Shaping a minibinder against a DsrE/DsrF-like protein

The starting design was a helical minibinder of 91 residues, set with its second and fourth helices against a DsrE/DsrF-like family protein from Deinococcus. Every structure and every effect on binding described here was computed, not measured.

The target sequence: MPSLKIAVVIFEDIKRDSGRVYRALITAEELIEAGEDVTVVFDGSGTESLAAVLDPDSRLHTLFERIRPHVRGACKHCARSHRVADVTEAAGIALLSEYKQHASLPALVREGYTVLTF

The starting binder: GQSREEIERELLAAIAALAALIERLPPDPSEEQRREIRRRLWRILWRISRTGRASNRRIRRAIRRLVAAARRRLRDPRTERLLEVLLRMAS

On the binder's second helix, Trp42 lay against target Ala51, Leu54 and Asp55, Leu45 against Val87, and Trp46 against Ala51 and Val84. Binder Arg38 formed a salt bridge with target Asp57, while Ser49 and Arg50 hydrogen-bonded to the backbone at target Arg83 and His82, respectively. On the fourth helix, Arg78 and Leu82 touched target Pro56, Arg81 hydrogen-bonded to His61, and Val85 and Arg88 met Ala90. Each trial made substitutions in the best design so far, the parent sequence, and was compared with it.

1. Tryptophan 42 to methionine, arginine 81 to lysine and arginine 88 to lysine were together a predicted regression from the parent sequence. Binder Trp42 had covered target Ala51, Leu54 and Asp55, and the arginines had hydrogen-bonded to target His61 and the Ala90 backbone. The variant could not be placed reliably, so it is unclear whether losing the ring or shortening the charged side chains mattered more.

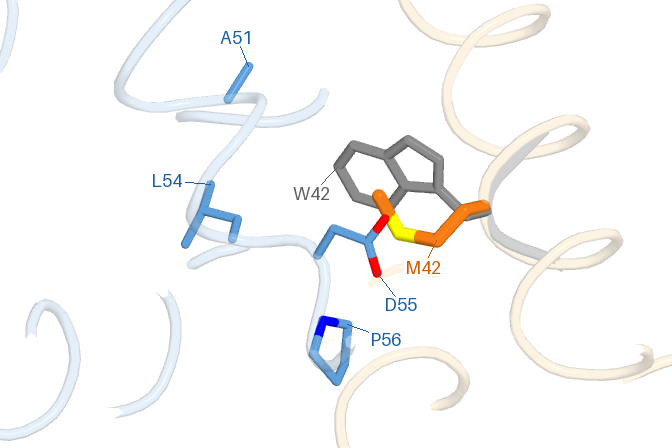
Tryptophan 42 to methionine near target Ala51, Leu54 and Asp55, with the old side chain gray, the new one orange and target residues blue. Here and below, any dashes link polar atoms that lie close in one sampled model; the text counts only contacts that most of the models share.

2. For arginine 78 to glutamate, the short version was likely no change in binding. Binder Arg78 had rested on target Pro56, whereas glutamate found no lasting partner. The binder shifted, losing contacts that included the bridge from Arg38 to target Asp57, while its Arg39 reached Pro56 and its Trp46 reached Val87. Gains and losses may have cancelled, and the parent sequence stayed.

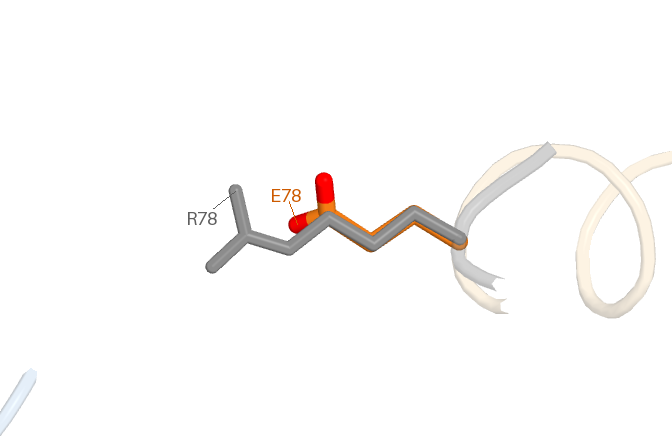
Arginine 78 to glutamate, with no target residue close enough to draw.

3. Checked in silico, arginine 38 to isoleucine, leucine 82 to arginine and arginine 88 to methionine looked like a downgrade. No dependable binding position emerged. Isoleucine could not keep the salt bridge to target Asp57, and methionine could not replace the hydrogen bond to the Ala90 backbone. Position 82, which had touched target Pro56, also acquired a charge. Any of these could have contributed.

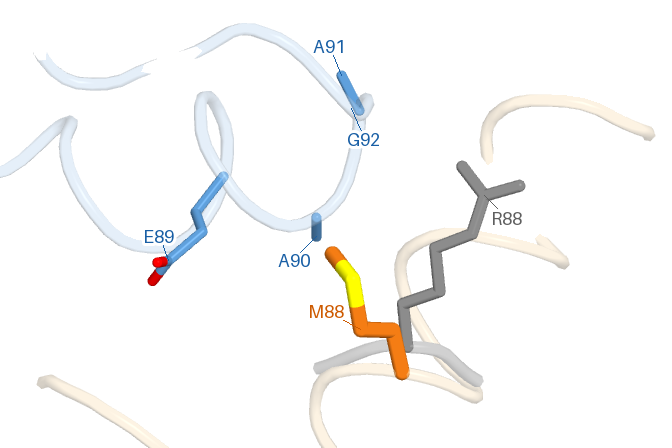
Arginine 88 to methionine near target Glu89, Ala90 and Ala91.

4. Leucine 82 to tyrosine with arginine 88 to valine was a computed step back. The first enlarged the binder side chain beside target Pro56, and the second removed the group that had hydrogen-bonded to the backbone of target Ala90. The variant's placement was uncertain, leaving no new contacts by which to separate the two.

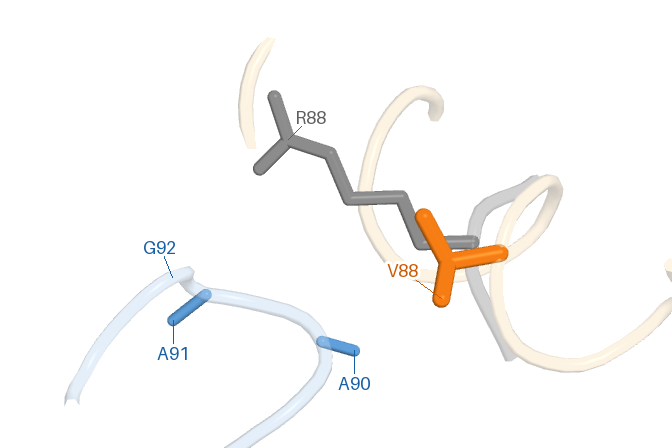
Arginine 88 to valine near target Ala90, Ala91 and Gly92.

5. Tryptophan 46 to tyrosine gave likely better binding. The binder's tyrosine kept the contact with target Ala51 and met Val87 in place of Val84. A single ring may have fitted more easily among these small nonpolar side chains than the broad double ring had. This variant became the parent sequence.

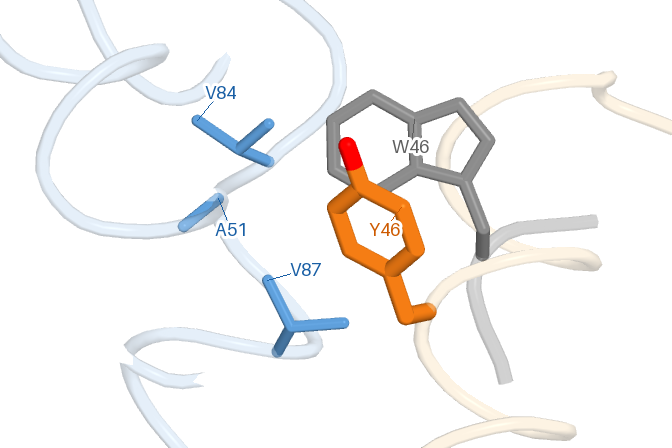
Tryptophan 46 to tyrosine among target Ala51, Val84 and Val87.

6. Serine 49 to lysine with valine 85 to lysine looked, in silico, like a major downgrade. Binder Ser49 had hydrogen-bonded to the backbone of target Arg83, and Val85 had sat against target Asp86 and Ala90. The variant had no reliable placement. Long, charged side chains may have been hard to accommodate where compact ones had lain so close to the target, though neither was tested alone.

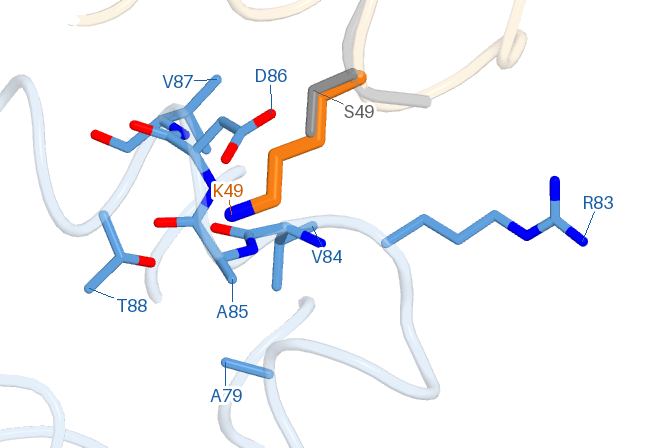
Serine 49 to lysine near target Arg83, Asp86 and Val87.

7. Tryptophan 42 to phenylalanine was a predicted improvement on the parent sequence. By now binder Trp42 lay against target Leu54, Asp55, Val87 and Ala91, and phenylalanine kept all but Ala91. Since the gain came without a new partner, a smaller, wholly nonpolar ring probably just suited the space between Leu54 and Val87. Phe42 was carried forward.

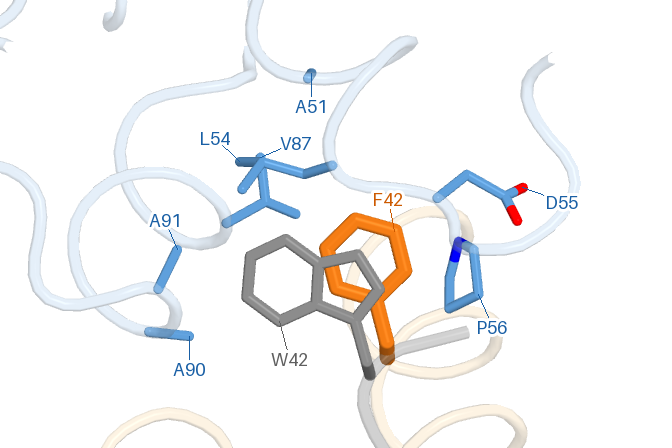
Tryptophan 42 to phenylalanine near target Leu54, Asp55, Val87 and Ala91.

8. For arginine 39 to methionine, arginine 43 to aspartate and arginine 88 to glutamate, the short version was likely much worse binding. In this parent sequence, binder Arg39 formed a salt bridge with target Asp57, Arg43 with Asp55 and Asp57, and Arg88 with Asp86 and Glu89. All were lost, and Glu88 merely leaned on target Ala90. The binder shifted and Phe42 left target Leu54 and Val87, although some polar contacts formed elsewhere. Removing positive charge and adding negative charge opposite two acidic patches was a plausible cause.

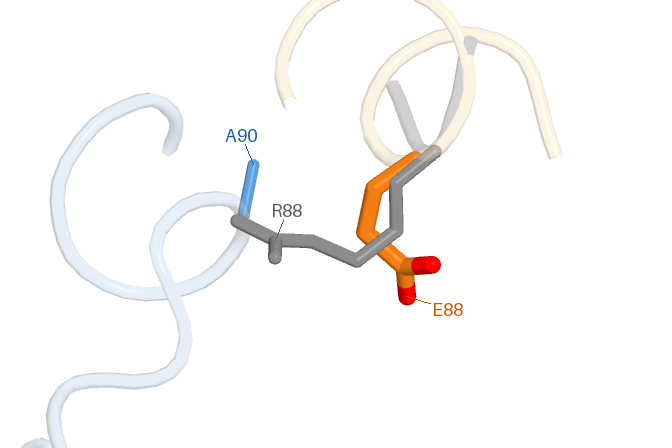
Arginine 88 to glutamate beside target Ala90.

9. Modelled together, tyrosine 46 to tryptophan and arginine 88 to leucine looked like a severe downgrade. The larger ring returned to the spot over target Ala51 and Val87, and leucine had no charge to offer target Asp86 and Glu89. No trustworthy placement was found. Tryptophan had been compatible with a defined position in the starting design, which cast suspicion on the loss of Arg88 without settling the matter.

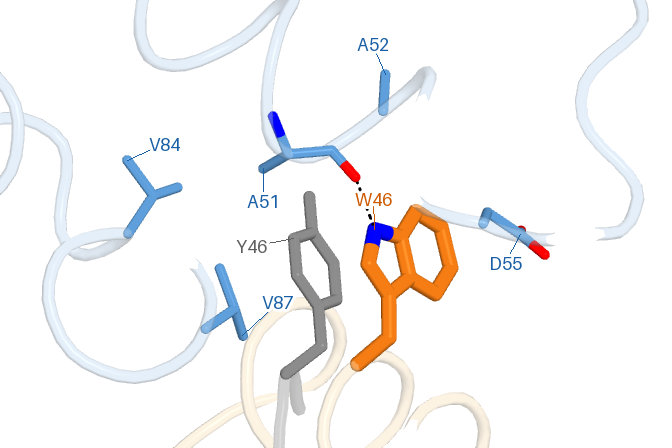
Tyrosine 46 to tryptophan near target Ala51, Val84 and Val87.

10. Leucine 82 to tyrosine, this time alone, was a computed advance. Binder Leu82 had only grazed target Ala90, and the longer ring settled against it. Neighbouring Arg81 gained a hydrogen bond to the Ala90 backbone, though it also approached the like charge of target Arg68. The same tyrosine had been part of the setback in trial 4, but in a different parent sequence and with Arg88 replaced. Tyr82 was kept.

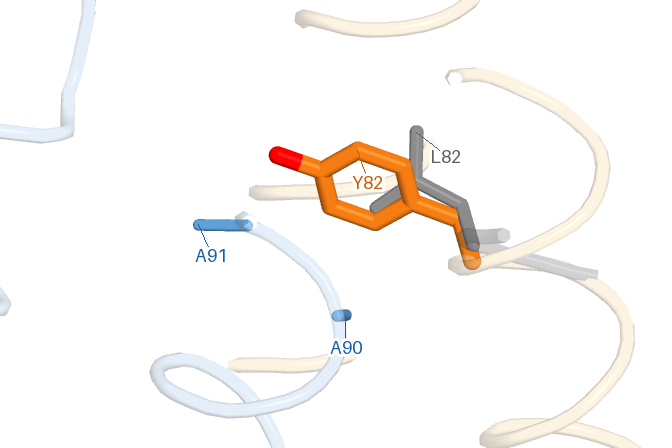
Leucine 82 to tyrosine beside target Ala90 and Ala91.

11. Glutamate 32 to alanine, serine 49 to glycine and methionine 89 to leucine gave likely better binding. Binder position 32 had no persistent target contact either way, and position 89 stayed against target Asp86. Ser49 had brushed target Arg83, Asp86 and Val87, while glycine brushed only Arg83. Binder Tyr46 also gained target Val84. Removing a side chain may have let the helix settle, but the contacts did not single out a cause. All three substitutions were carried forward.

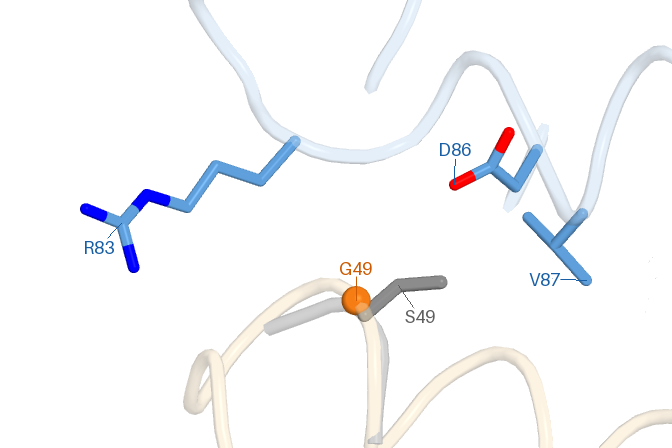
Serine 49 to glycine near target Arg83, Asp86 and Val87.

12. Checked in silico, arginine 50 to lysine with glycine 52 to glutamine looked like an upgrade. Binder Arg50 had formed a salt bridge with target Glu48 but stood near positively charged Lys15. Lysine kept the bridge without that close approach, and added hydrogen bonds involving the backbone, with target His82 and Arg83. In the adjoining binder loop, Gln52 lay along Arg83 and hydrogen-bonded to it, where glycine had hardly reached. Either substitution could have helped, and both entered the parent sequence.

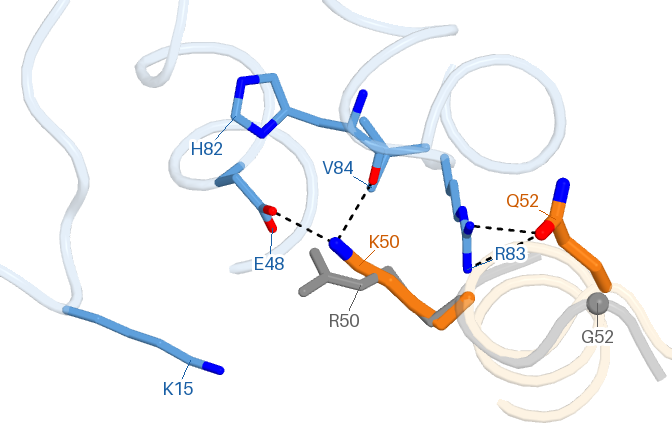
Arginine 50 to lysine and glycine 52 to glutamine near target Lys15, Glu48, His82 and Arg83.

13. Lysine 50 to valine, glutamine 52 to serine and arginine 88 to proline were a large predicted regression. Valine gave up the bridge to target Glu48 and the hydrogen bonds to His82 and Arg83. Serine still hydrogen-bonded to Arg83 but no longer lay along it. Proline lost the bridges to target Asp86 and Glu89 and may have distorted the fourth helix, since binder Leu89 also left Asp86. With both helices affected, the blame could not be divided.

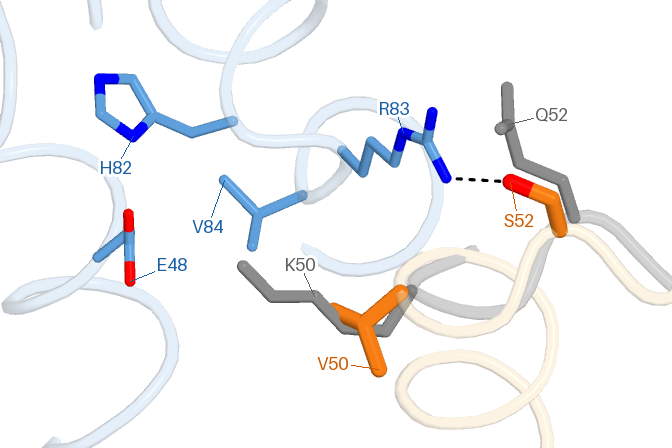
Lysine 50 to valine and glutamine 52 to serine near target Glu48, His82 and Arg83.

14. For arginine 81 to threonine, the short version was likely no change. Threonine kept a hydrogen bond to the backbone of target Ala90. It gave up packing against Ala90 and Gly92, but also ended the close approach to positively charged target Arg68. These effects may have offset each other, and Arg81 stayed.

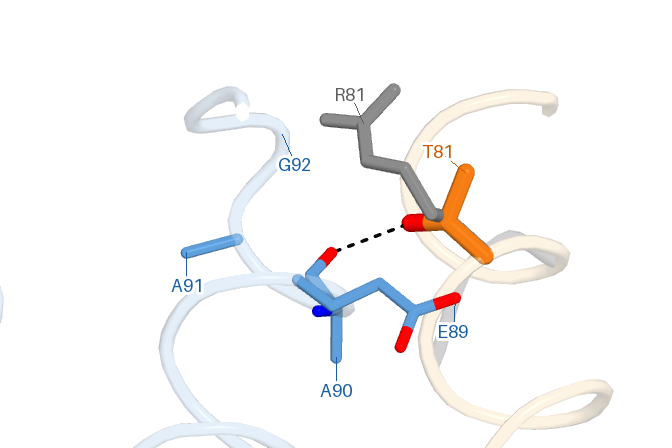
Arginine 81 to threonine near target Ala90 and Gly92.

15. In the computed comparison, arginine 39 to lysine, tyrosine 46 to tryptophan and leucine 89 to isoleucine looked like a wash. Lysine preserved the contact with target Pro56 and the bridge to Asp57, and isoleucine stayed on Asp86. Tryptophan held Val87 but lost Ala51 and Val84. Its being tolerated here pointed further toward Arg88 as the trouble in trial 9, although the surrounding sequence differed. None of the three was kept.

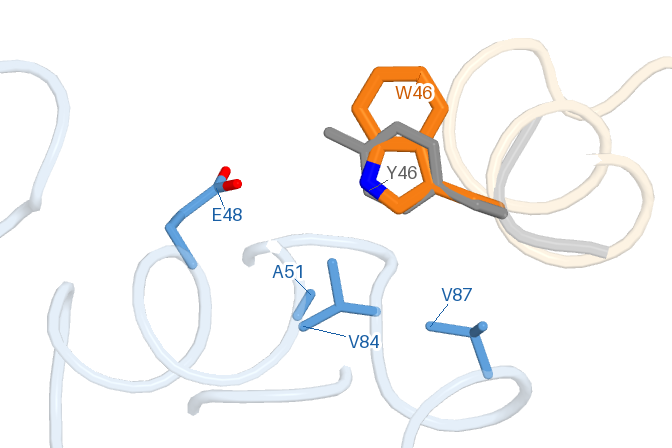
Tyrosine 46 to tryptophan near target Ala51, Val84 and Val87.

16. Glutamine 52 to glutamate brought no predicted change from the parent sequence. The binder side chain still lay along target Arg83, with a salt bridge replacing the hydrogen bond. A charge pair at the edge of an interface competes with water, which may explain why it offered no advantage. Gln52 remained.

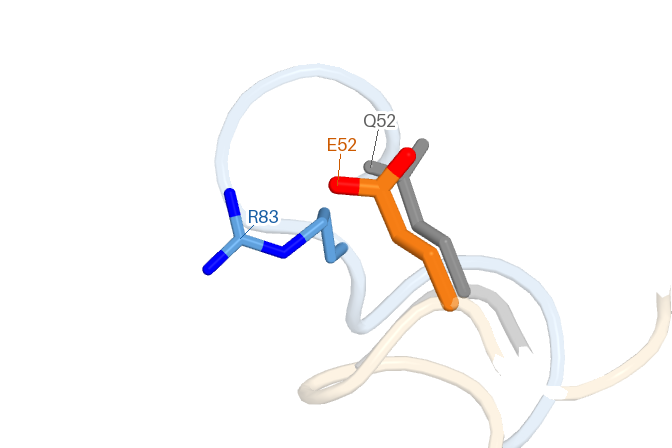
Glutamine 52 to glutamate beside target Arg83.

17. Arginine 39 to asparagine likely left binding about the same. Asparagine still touched target Pro56 but lost the salt bridge to Asp57. Binder Arg43 also paired with Asp57 and may have made that bridge dispensable. The parent sequence was retained.

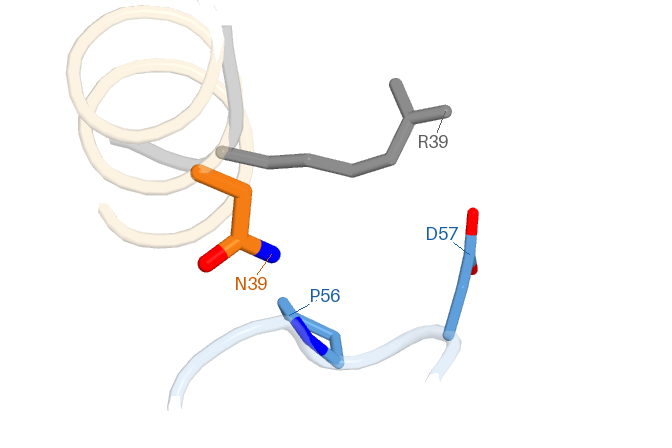
Arginine 39 to asparagine beside target Pro56 and Asp57.

18. Tested in silico, tyrosine 46 to glutamate with tyrosine 82 to lysine looked like a steep downgrade. Glu46 lost the ring's contacts with target Ala51, Val84 and Val87 and brought a negative charge near target Asp55. Binder Leu45 also came away from Asp86 and Val87. Lys82 still touched target Ala90, so position 46 seemed the likelier cause, though it was not isolated.

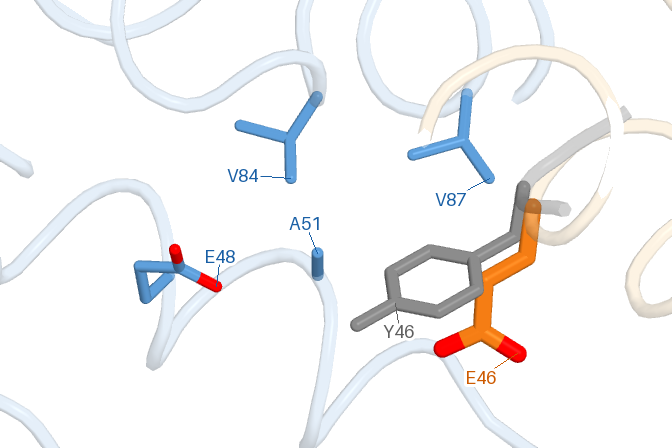
Tyrosine 46 to glutamate near target Glu48, Ala51, Val84 and Val87.

The best design overall came from trial 12. It had a confidently modelled interface and was predicted to bind far better than the start. It carried Ala32, Phe42, Tyr46, Gly49, Lys50, Gln52, Tyr82 and Leu89.

Its sequence: GQSREEIERELLAAIAALAALIERLPPDPSEAQRREIRRRLFRILYRIGKTQRASNRRIRRAIRRLVAAARRRLRDPRTERYLEVLLRLAS

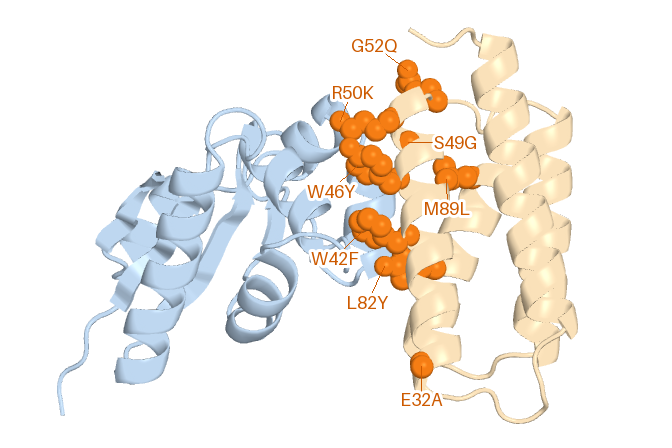
The final complex, with the target pale blue, the binder pale orange and side chains that differ from the start as orange spheres.

The predictions favored a nonpolar centre on the binder's second helix, with Phe42, Leu45 and Tyr46 covering target Ala51, Leu54, Val84 and Val87. Single rings improved on tryptophan at both 42 and 46, although tryptophan at 46 was later tolerated. On the fourth helix they favored tyrosine at 82 and retained a compact valine at 85, both against target Ala90.

Around that centre, they favored positive charge facing the target's acids: binder Arg43 at Asp55 and Asp57, Lys50 at Glu48, and Arg88 at Asp86 and Glu89. Every variant that replaced Arg88 fared worse, though each carried other substitutions too. Glutamine and glutamate at 52 served about equally against target Arg83, and binder positions 39 and 81 accepted smaller polar residues. What the predictions advised against, always on evidence from combined substitutions, was acidic residues at binder positions 43, 46 or 88, long charged side chains at 49 and 85, and proline within the fourth helix.